User: The target is a putative sedlin from Entamoeba: MQNTYFVIIGSNDRLLYEYPKESAMKYASDNEYVLNQFVILSALDFIEEKKKTTPKMYFKSIDVYGSHHLSAFVTSGNIKFVLMSTSKTDDTKGFFTAVYEDYVKIILNPFYELQTPIESEGLNTHIKQLLKQYKLE
The starting binder is a nanobody: EVQLVESGGGLVQPGGSLTLSCAASGFTFSDNYMAWYRQAPGKKRELVAAITLLGYTVYMDSVKGRFTISRDNAKNSVYLQMNSLRAEDTAVYYCARRGRSRRDFDSWGQGTLVTVSS

Folding the sequences together gives this model.
Amino acid sequence: MQNTYFVIIGSNDRLLYEYPKESAMKYASDNEYVLNQFVILSALDFIEEKKKTTPKMYFKSIDVYGSHHLSAFVTSGNIKFVLMSTSKTDDTKGFFTAVYEDYVKIILNPFYELQTPIESEGLNTHIKQLLKQYKLE
Amino acid sequence: EVQLVESGGGLVQPGGSLTLSCAASGFTFSDNYMAWYRQAPGKKRELVAAITLLGYTVYMDSVKGRFTISRDNAKNSVYLQMNSLRAEDTAVYYCARRGRSRRDFDSWGQGTLVTVSS
Repeated sequence: MQNTYFVIIGSNDRLLYEYPKESAMKYASDNEYVLNQFVILSALDFIEEKKKTTPKMYFKSIDVYGSHHLSAFVTSGNIKFVLMSTSKTDDTKGFFTAVYEDYVKIILNPFYELQTPIESEGLNTHIKQLLKQYKLE
Repeated sequence: EVQLVESGGGLVQPGGSLTLSCAASGFTFSDNYMAWYRQAPGKKRELVAAITLLGYTVYMDSVKGRFTISRDNAKNSVYLQMNSLRAEDTAVYYCARRGRSRRDFDSWGQGTLVTVSS
């Protein structure tokens, strides 16, 4: 079963990136994938609520889903980075910071259409390395 | 006391449409995620659709484009619009709720039977 699921959600609440991709996931059933998607979308409810009460960008524990913990990083432009992981490490902020740097490079490319799905093998590779580095896999 | 009362089930021909309704009471409806599950004879109960507090929705693959979940917080109700019904949609449909920070939906109605048959 997957220990970790990561997404980037655009300001229009569109899914821009997911890791691992659905086709690469090892789920027991389609219902498990759909429920994981629902848990991620439920995090958007919490993010909207928290934004009303704090200017913080990083949320270490926004929700709990069974043995999985949800963390989030939200930019001023309302781009949402959400991680669902069985790991309880304090290093999640470092992971988000590194991924955000990758995201910034992607959106600075004038050929990238903003708020569209990100298709980057470089990002896939670096996310995999970062998850290992931060013990989030 | 938590109560979830489903209605709107019945017999319908393939390609037909039905709207299921669920009236909820005994909890703060607007603070709960809502879902429709179904169970066919001899099968495990499966998630059909779910809706968040702000209206984000998910669907199982086999119903995407045919079914629509919605909620009305003023009426403490959740709905399932079912279009282009197929024989494999035959099941008892259950309304369910999930409180925040819970893994699974943990409160259920008694169900409403949907039969899709020619």
Where does it sit?

Model: On the target's helical stretch from Asp30 to Glu49, plus Asp13 and the strand and loop from Asp63 to Ser67. Numbering is sequential along each chain, with no antibody scheme. All structures and outcomes here are computed, not measured.

User: Does binding survive A50L with R102P intact?

Model: No, predicted binding weakens sharply. Binder Ala50 rests on target Phe38, and binder Arg102 grazes target Val64. The variant has no reliable placement, so crowding by leucine and backbone restriction by proline are only guesses.

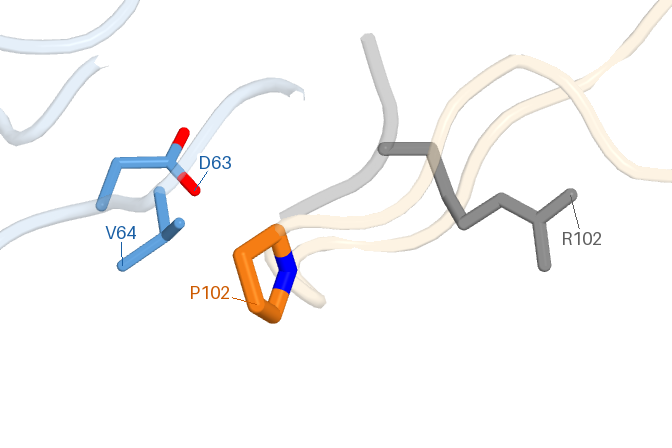
R102P near target Asp63 and Val64, with the old side chain gray, the new orange and target residues blue. Each close-up shows one of several predicted models, with close polar atoms joined by dashes; only those that persist from model to model count as bonds in the text.

User: Characterise the effect of Y56R with S101R.

Model: Favourable: predicted binding improves, making this the running best. Binder Tyr56 hydrogen-bonds to target Asp13; arginine instead forms salt bridges with target Asp13, Asp45 and Glu48 while still lying against Leu41 and Leu44. That charge match plausibly helps, though the mutations aren't separated. Binder Arg101 only brushes target Asp63.

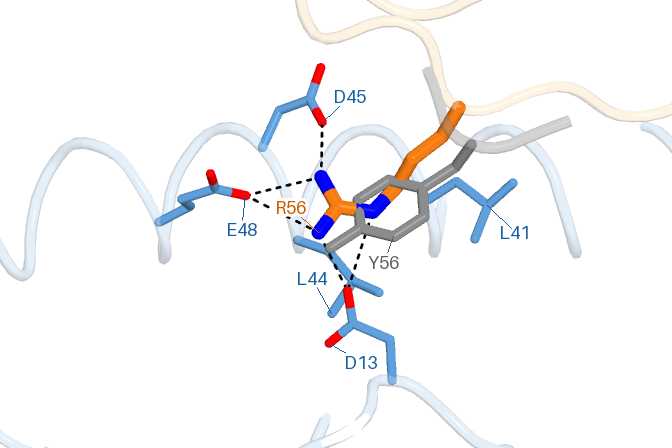
Y56R among target Asp13, Leu41, Leu44, Asp45 and Glu48.

User: What is the expected outcome of T52K with R103Y?

Model: Probably greatly diminished binding, with no dependable pose. Binder Thr52 nestles against target Phe38 and Leu41 and hydrogen-bonds to Asp45, where lysine may be too long. Binder Arg103, which shares a backbone hydrogen bond with target Gly66, could matter too.

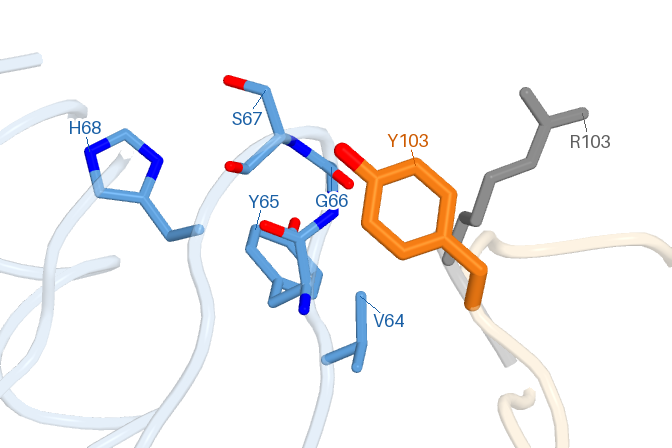
R103Y laid onto the earlier pose, beside target Val64 through His68.

User: Would I regret ordering T52Y with L54Y?

Model: Probably; predicted binding gets far worse, and the placement becomes uncertain. Like Thr52, binder Leu54 engages target Asp45, through its backbone, and it also leans on target Glu48. The aromatic rings may overcrowd this close-fitting loop.

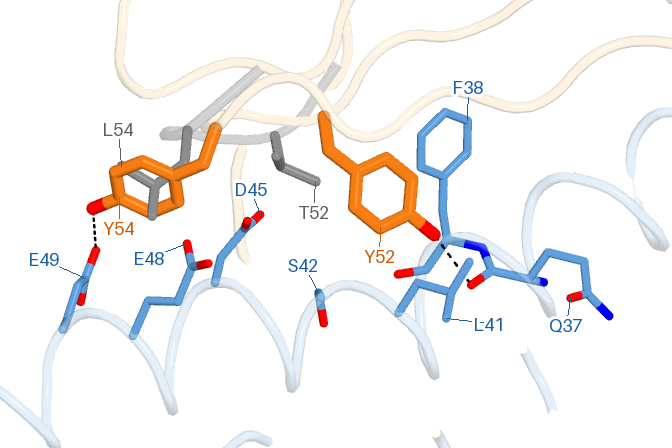
T52Y and L54Y near target Phe38, Leu41, Asp45 and Glu48.

User: How should R56M with F105W rank against the running best?

Model: Below it in predicted binding. Binder Met56 still touches target Leu41 and Leu44 but loses arginine's salt bridges. Binder Trp105 meets target Phe38 as phenylalanine does, so the missing charge is the likelier cause.

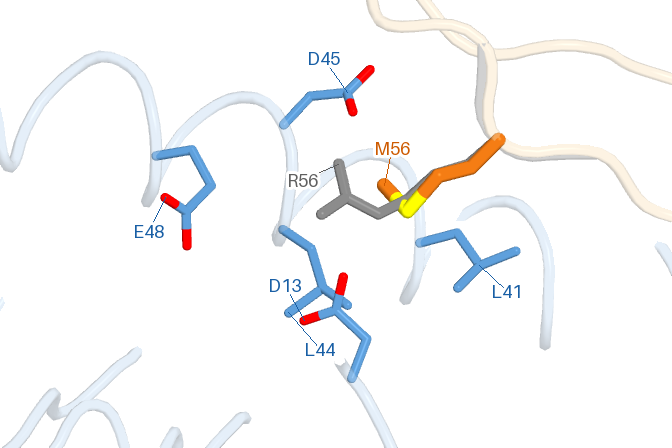
R56M beside target Asp13, Leu41, Leu44, Asp45 and Glu48.

User: Does binding survive A50V with T52Q?

Model: No, it is predicted to weaken greatly, leaving no trustworthy pose. Binder Ala50 and Thr52 both lie against target Phe38, and enlarging them together may leave that ring too little room.

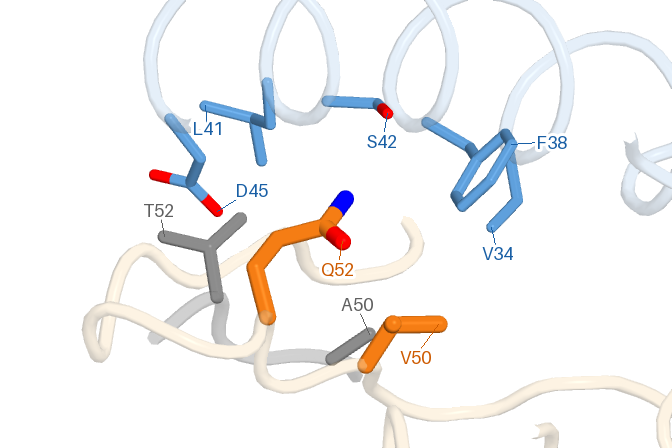
A50V and T52Q near target Val34, Phe38, Leu41 and Asp45.

User: What effect do N32Y and Y33D have?

Model: A favourable one: modelled binding improves, and both join the running best. Binder Tyr33 touches target Phe38 and Ser42; aspartate keeps the Phe38 contact and hydrogen-bonds to the serine, which may suit that polar spot. Neither residue at binder position 32 makes a consistent contact, though an indirect contribution remains possible.

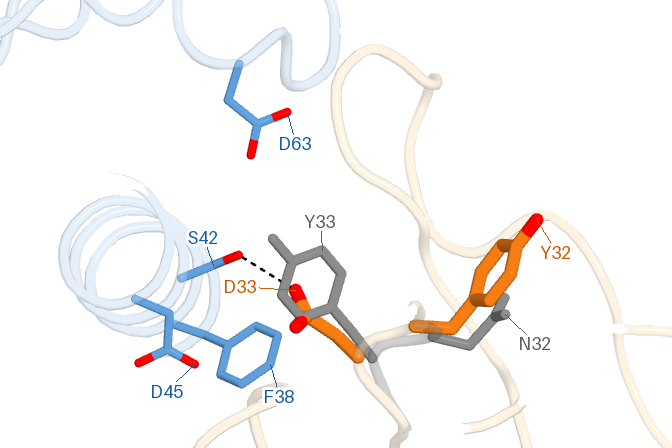
N32Y and Y33D with target Phe38, Ser42, Asp45 and Asp63.

User: What should I expect from A50R with R98N?

Model: Probably much poorer binding, without a credible pose. Binder Arg98 forms a salt bridge with target Asp63 and a hydrogen bond to Val64's backbone. Asparagine lacks that reach and charge, while binder Arg50 may crowd target Phe38.

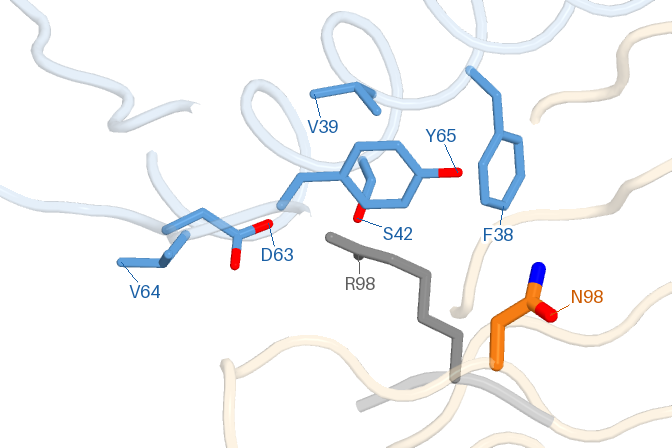
R98N near target Phe38, Ser42, Asp63 and Val64.

User: Is R56L with R100N an order I'd regret?

Model: Probably; computed binding is far worse. Binder Leu56 retains only target Leu41, losing the salt bridges, and binder Asn100 gives up arginine's contact with target Phe46. Hydrogen bonds from binder Leu53 and Arg98 also disappear, suggesting wider loosening.

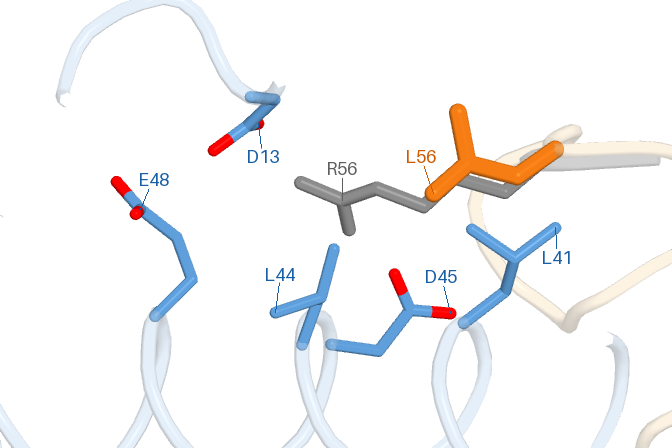
R56L among target Asp13, Leu41, Leu44, Asp45 and Glu48.

User: Where does R98Y with D104L rank?

Model: Far below the running best in predicted binding, with no settled pose. Tyrosine cannot reproduce binder Arg98's salt bridge to target Asp63. Binder Asp104 rests on target Tyr65, so its replacement may contribute.

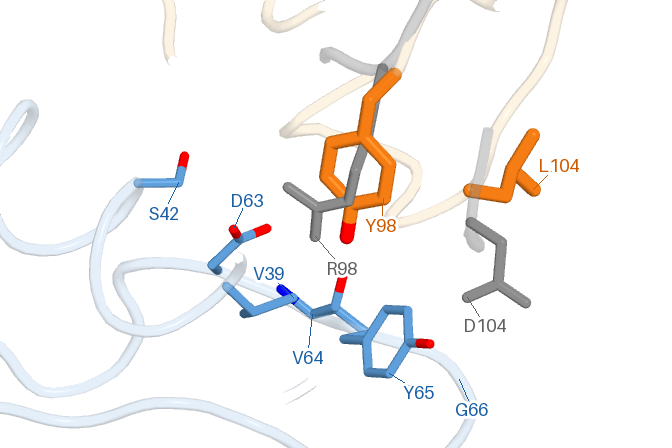
R98Y and D104L laid onto the earlier pose, near target Ser42 and Asp63 through Gly66.

User: Does binding come through R56L with R98H intact?

Model: No, modelled binding drops steeply, and no placement is convincing. Binder Arg56 and Arg98 pair with separate acidic spots on the target. Leucine is uncharged and histidine mostly so, which plausibly releases both anchors.

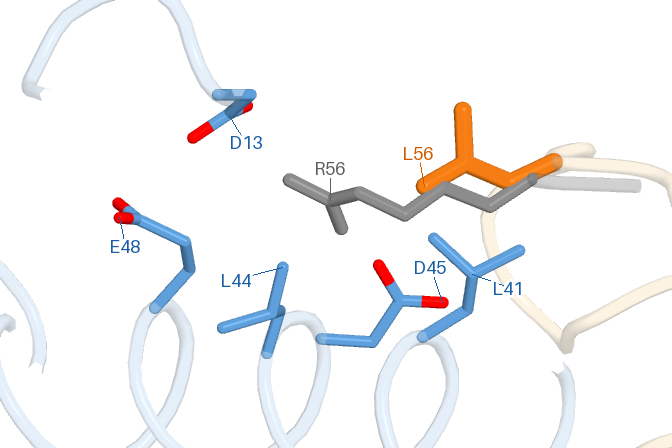
R56L with target Asp13, Leu41, Leu44, Asp45 and Glu48.

User: Characterise L54D with D104S.

Model: Strongly unfavourable: predicted binding suffers, and the binder shifts. Binder Leu54 lies against target Asp45 and Glu48, whereas aspartate finds no lasting contact, perhaps through charge repulsion. Binder Ser104 leaves target Tyr65 and merely skims Asp13 and Leu41.

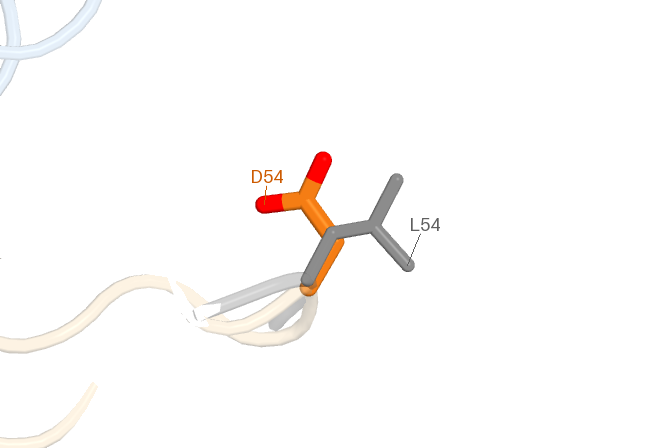
L54D with the old binder laid onto the new pose, and no target residue close enough to draw.

User: What outcome is expected for D33Y with R101S?

Model: Probably diminished binding. Both restore starting residues. Binder Tyr33 loses the hydrogen bond to target Ser42. In the running best, binder Arg101 hydrogen-bonds to target Ser61; serine drops this, keeping only its backbone bond to target Asp63. Either loss could matter.

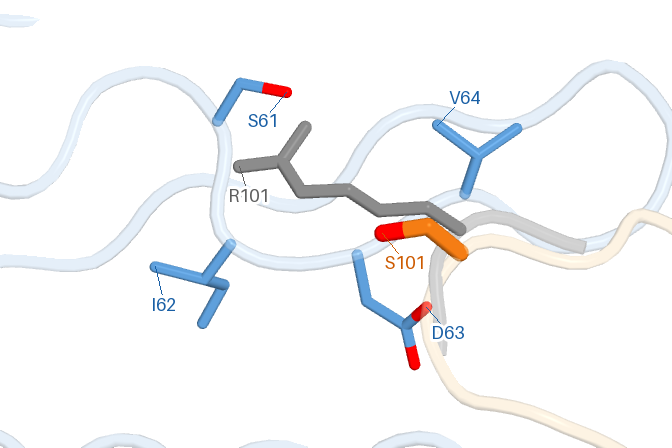
R101S beside target Ser61 through Val64.

User: Would I regret A50Y with R98Q?

Model: Probably; predicted binding is much worse, and the pose is unresolved. Glutamine removes binder Arg98's charge opposite target Asp63, and tyrosine may not fit where binder Ala50 meets target Phe38.

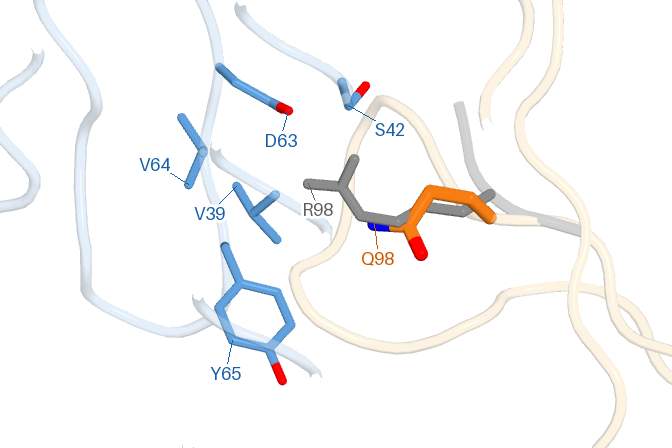
R98Q laid onto the earlier pose, near target Ser42, Asp63 and Val64.

User: How does A50M with L53V rank?

Model: Below the running best, as modelled. Binder Met50 reaches target Val34 and Leu35 as well as Phe38, and binder Val53 keeps the backbone bond to target Asp45. But binder Leu47 and Arg98 lose hydrogen bonds to target Asn31 and Val64, respectively, so methionine's bulk may disturb the surrounding fit.

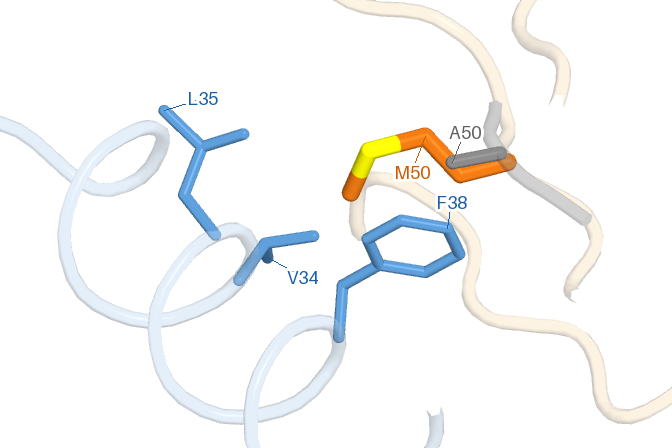
A50M beside target Val34, Leu35 and Phe38.

User: Does binding survive T57I with D104M?

Model: Yes, it is predicted to stay about the same, and neither mutation is kept. Binder position 57 only grazes target Leu41 either way. Binder Met104 touches target Tyr65 more lightly than aspartate, perhaps offset by binder Arg103 regaining its backbone bond with target Gly66.

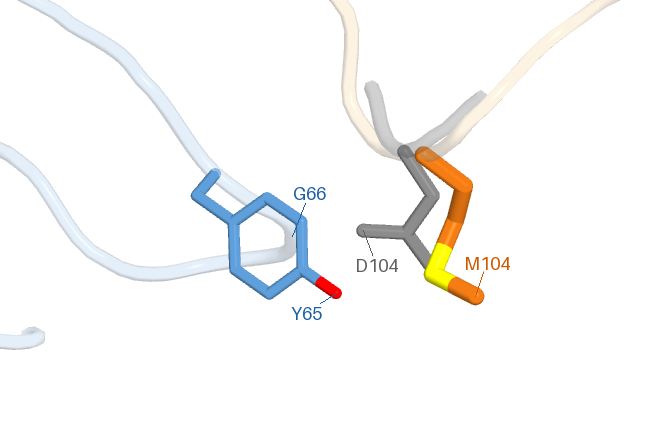
D104M beside target Tyr65 and Gly66.

User: Characterise the effect of A50T with D104E.

Model: Favourable: predicted binding improves, and this step becomes the running best. Binder Thr50 stays against target Phe38, while the longer binder Glu104 reaches target Gly66 as well as Tyr65. Nearby, binder Arg98 gains target Phe38 and Ser42, and binder Arg102 bonds to target Gly66's backbone, though binder Arg100 and Arg101 lose contacts. The loop may sit better, but neither mutation can be credited alone.

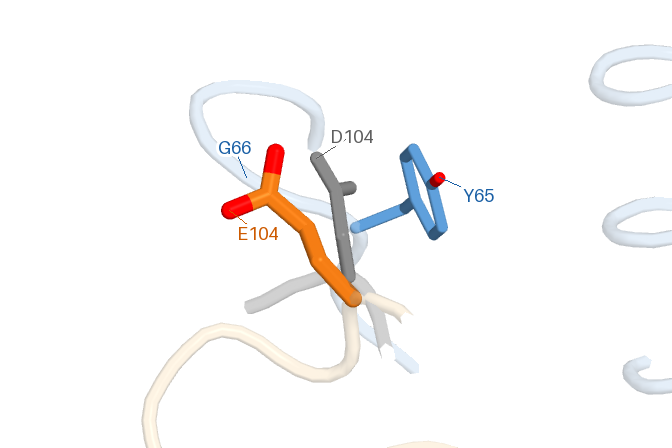
D104E beside target Tyr65 and Gly66.

User: What is the expected outcome of L54S with R103L?

Model: Probably greatly diminished binding. Binder Ser54 adds a hydrogen bond to target Asp45 but loses leucine's packing against Asp45 and Glu48. Binder Leu103 trades arginine's salt bridge with target Asp63 for contact with Val39 and Tyr65, and neighbouring hydrogen bonds to the target backbone vanish. The new contacts apparently don't compensate.

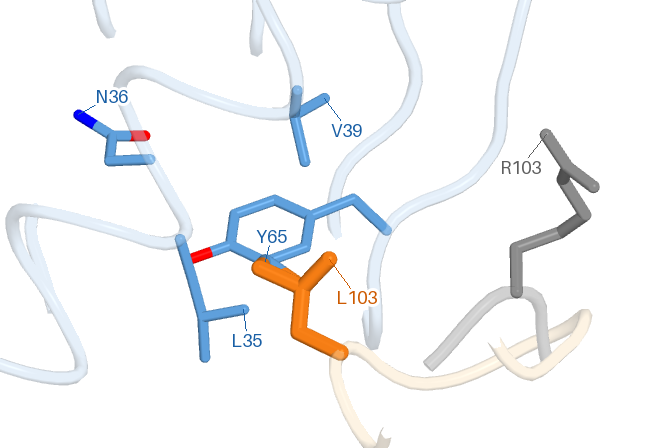
R103L with the old binder laid onto the new pose, near target Leu35, Asn36, Val39 and Tyr65.

User: Which design is best overall?

Model: The one carrying N32Y, Y33D, A50T, Y56R, S101R and D104E, which has a confidently modelled interface and far better predicted binding than the start: EVQLVESGGGLVQPGGSLTLSCAASGFTFSDYDMAWYRQAPGKKRELVATITLLGRTVYMDSVKGRFTISRDNAKNSVYLQMNSLRAEDTAVYYCARRGRRRREFDSWGQGTLVTVSS

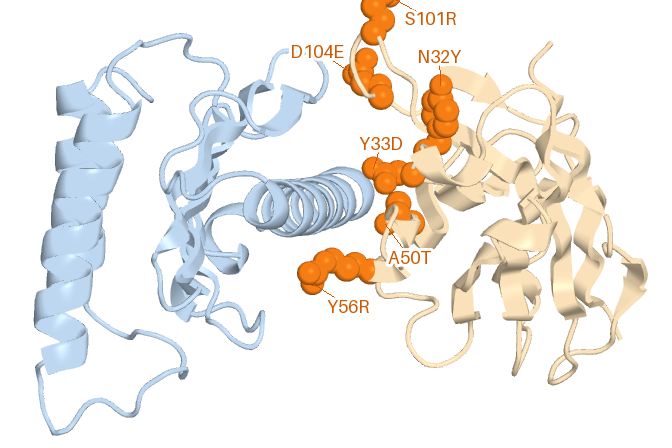
The final complex, with the target pale blue, the binder pale orange and side chains that differ from the start as orange spheres.

User: What does this target want from a binder?

Model: The predictions favour a close fit around target Phe38 and Leu41, flanked by positive charge. Binder Val58 and Phe105 supply hydrophobic contact, alongside compact threonines at 50 and 52. Binder Thr52 and the backbones of Leu53 and Leu54 hold target Asp45, and binder Asp33 hydrogen-bonds to target Ser42.

On one flank, binder Arg56 meets target Asp13, Asp45 and Glu48. On the other, binder Arg98 and Arg103 meet target Asp63, while binder Glu104 lies along target Tyr65 and Gly66.

Because the mutations come in pairs, preferences at single positions are inferences. Still, the predictions argue against bulky residues at binder positions 50 and 52, against swapping Leu54 for an acidic, small polar or aromatic residue, and against removing the arginines at 56, 98 and 103.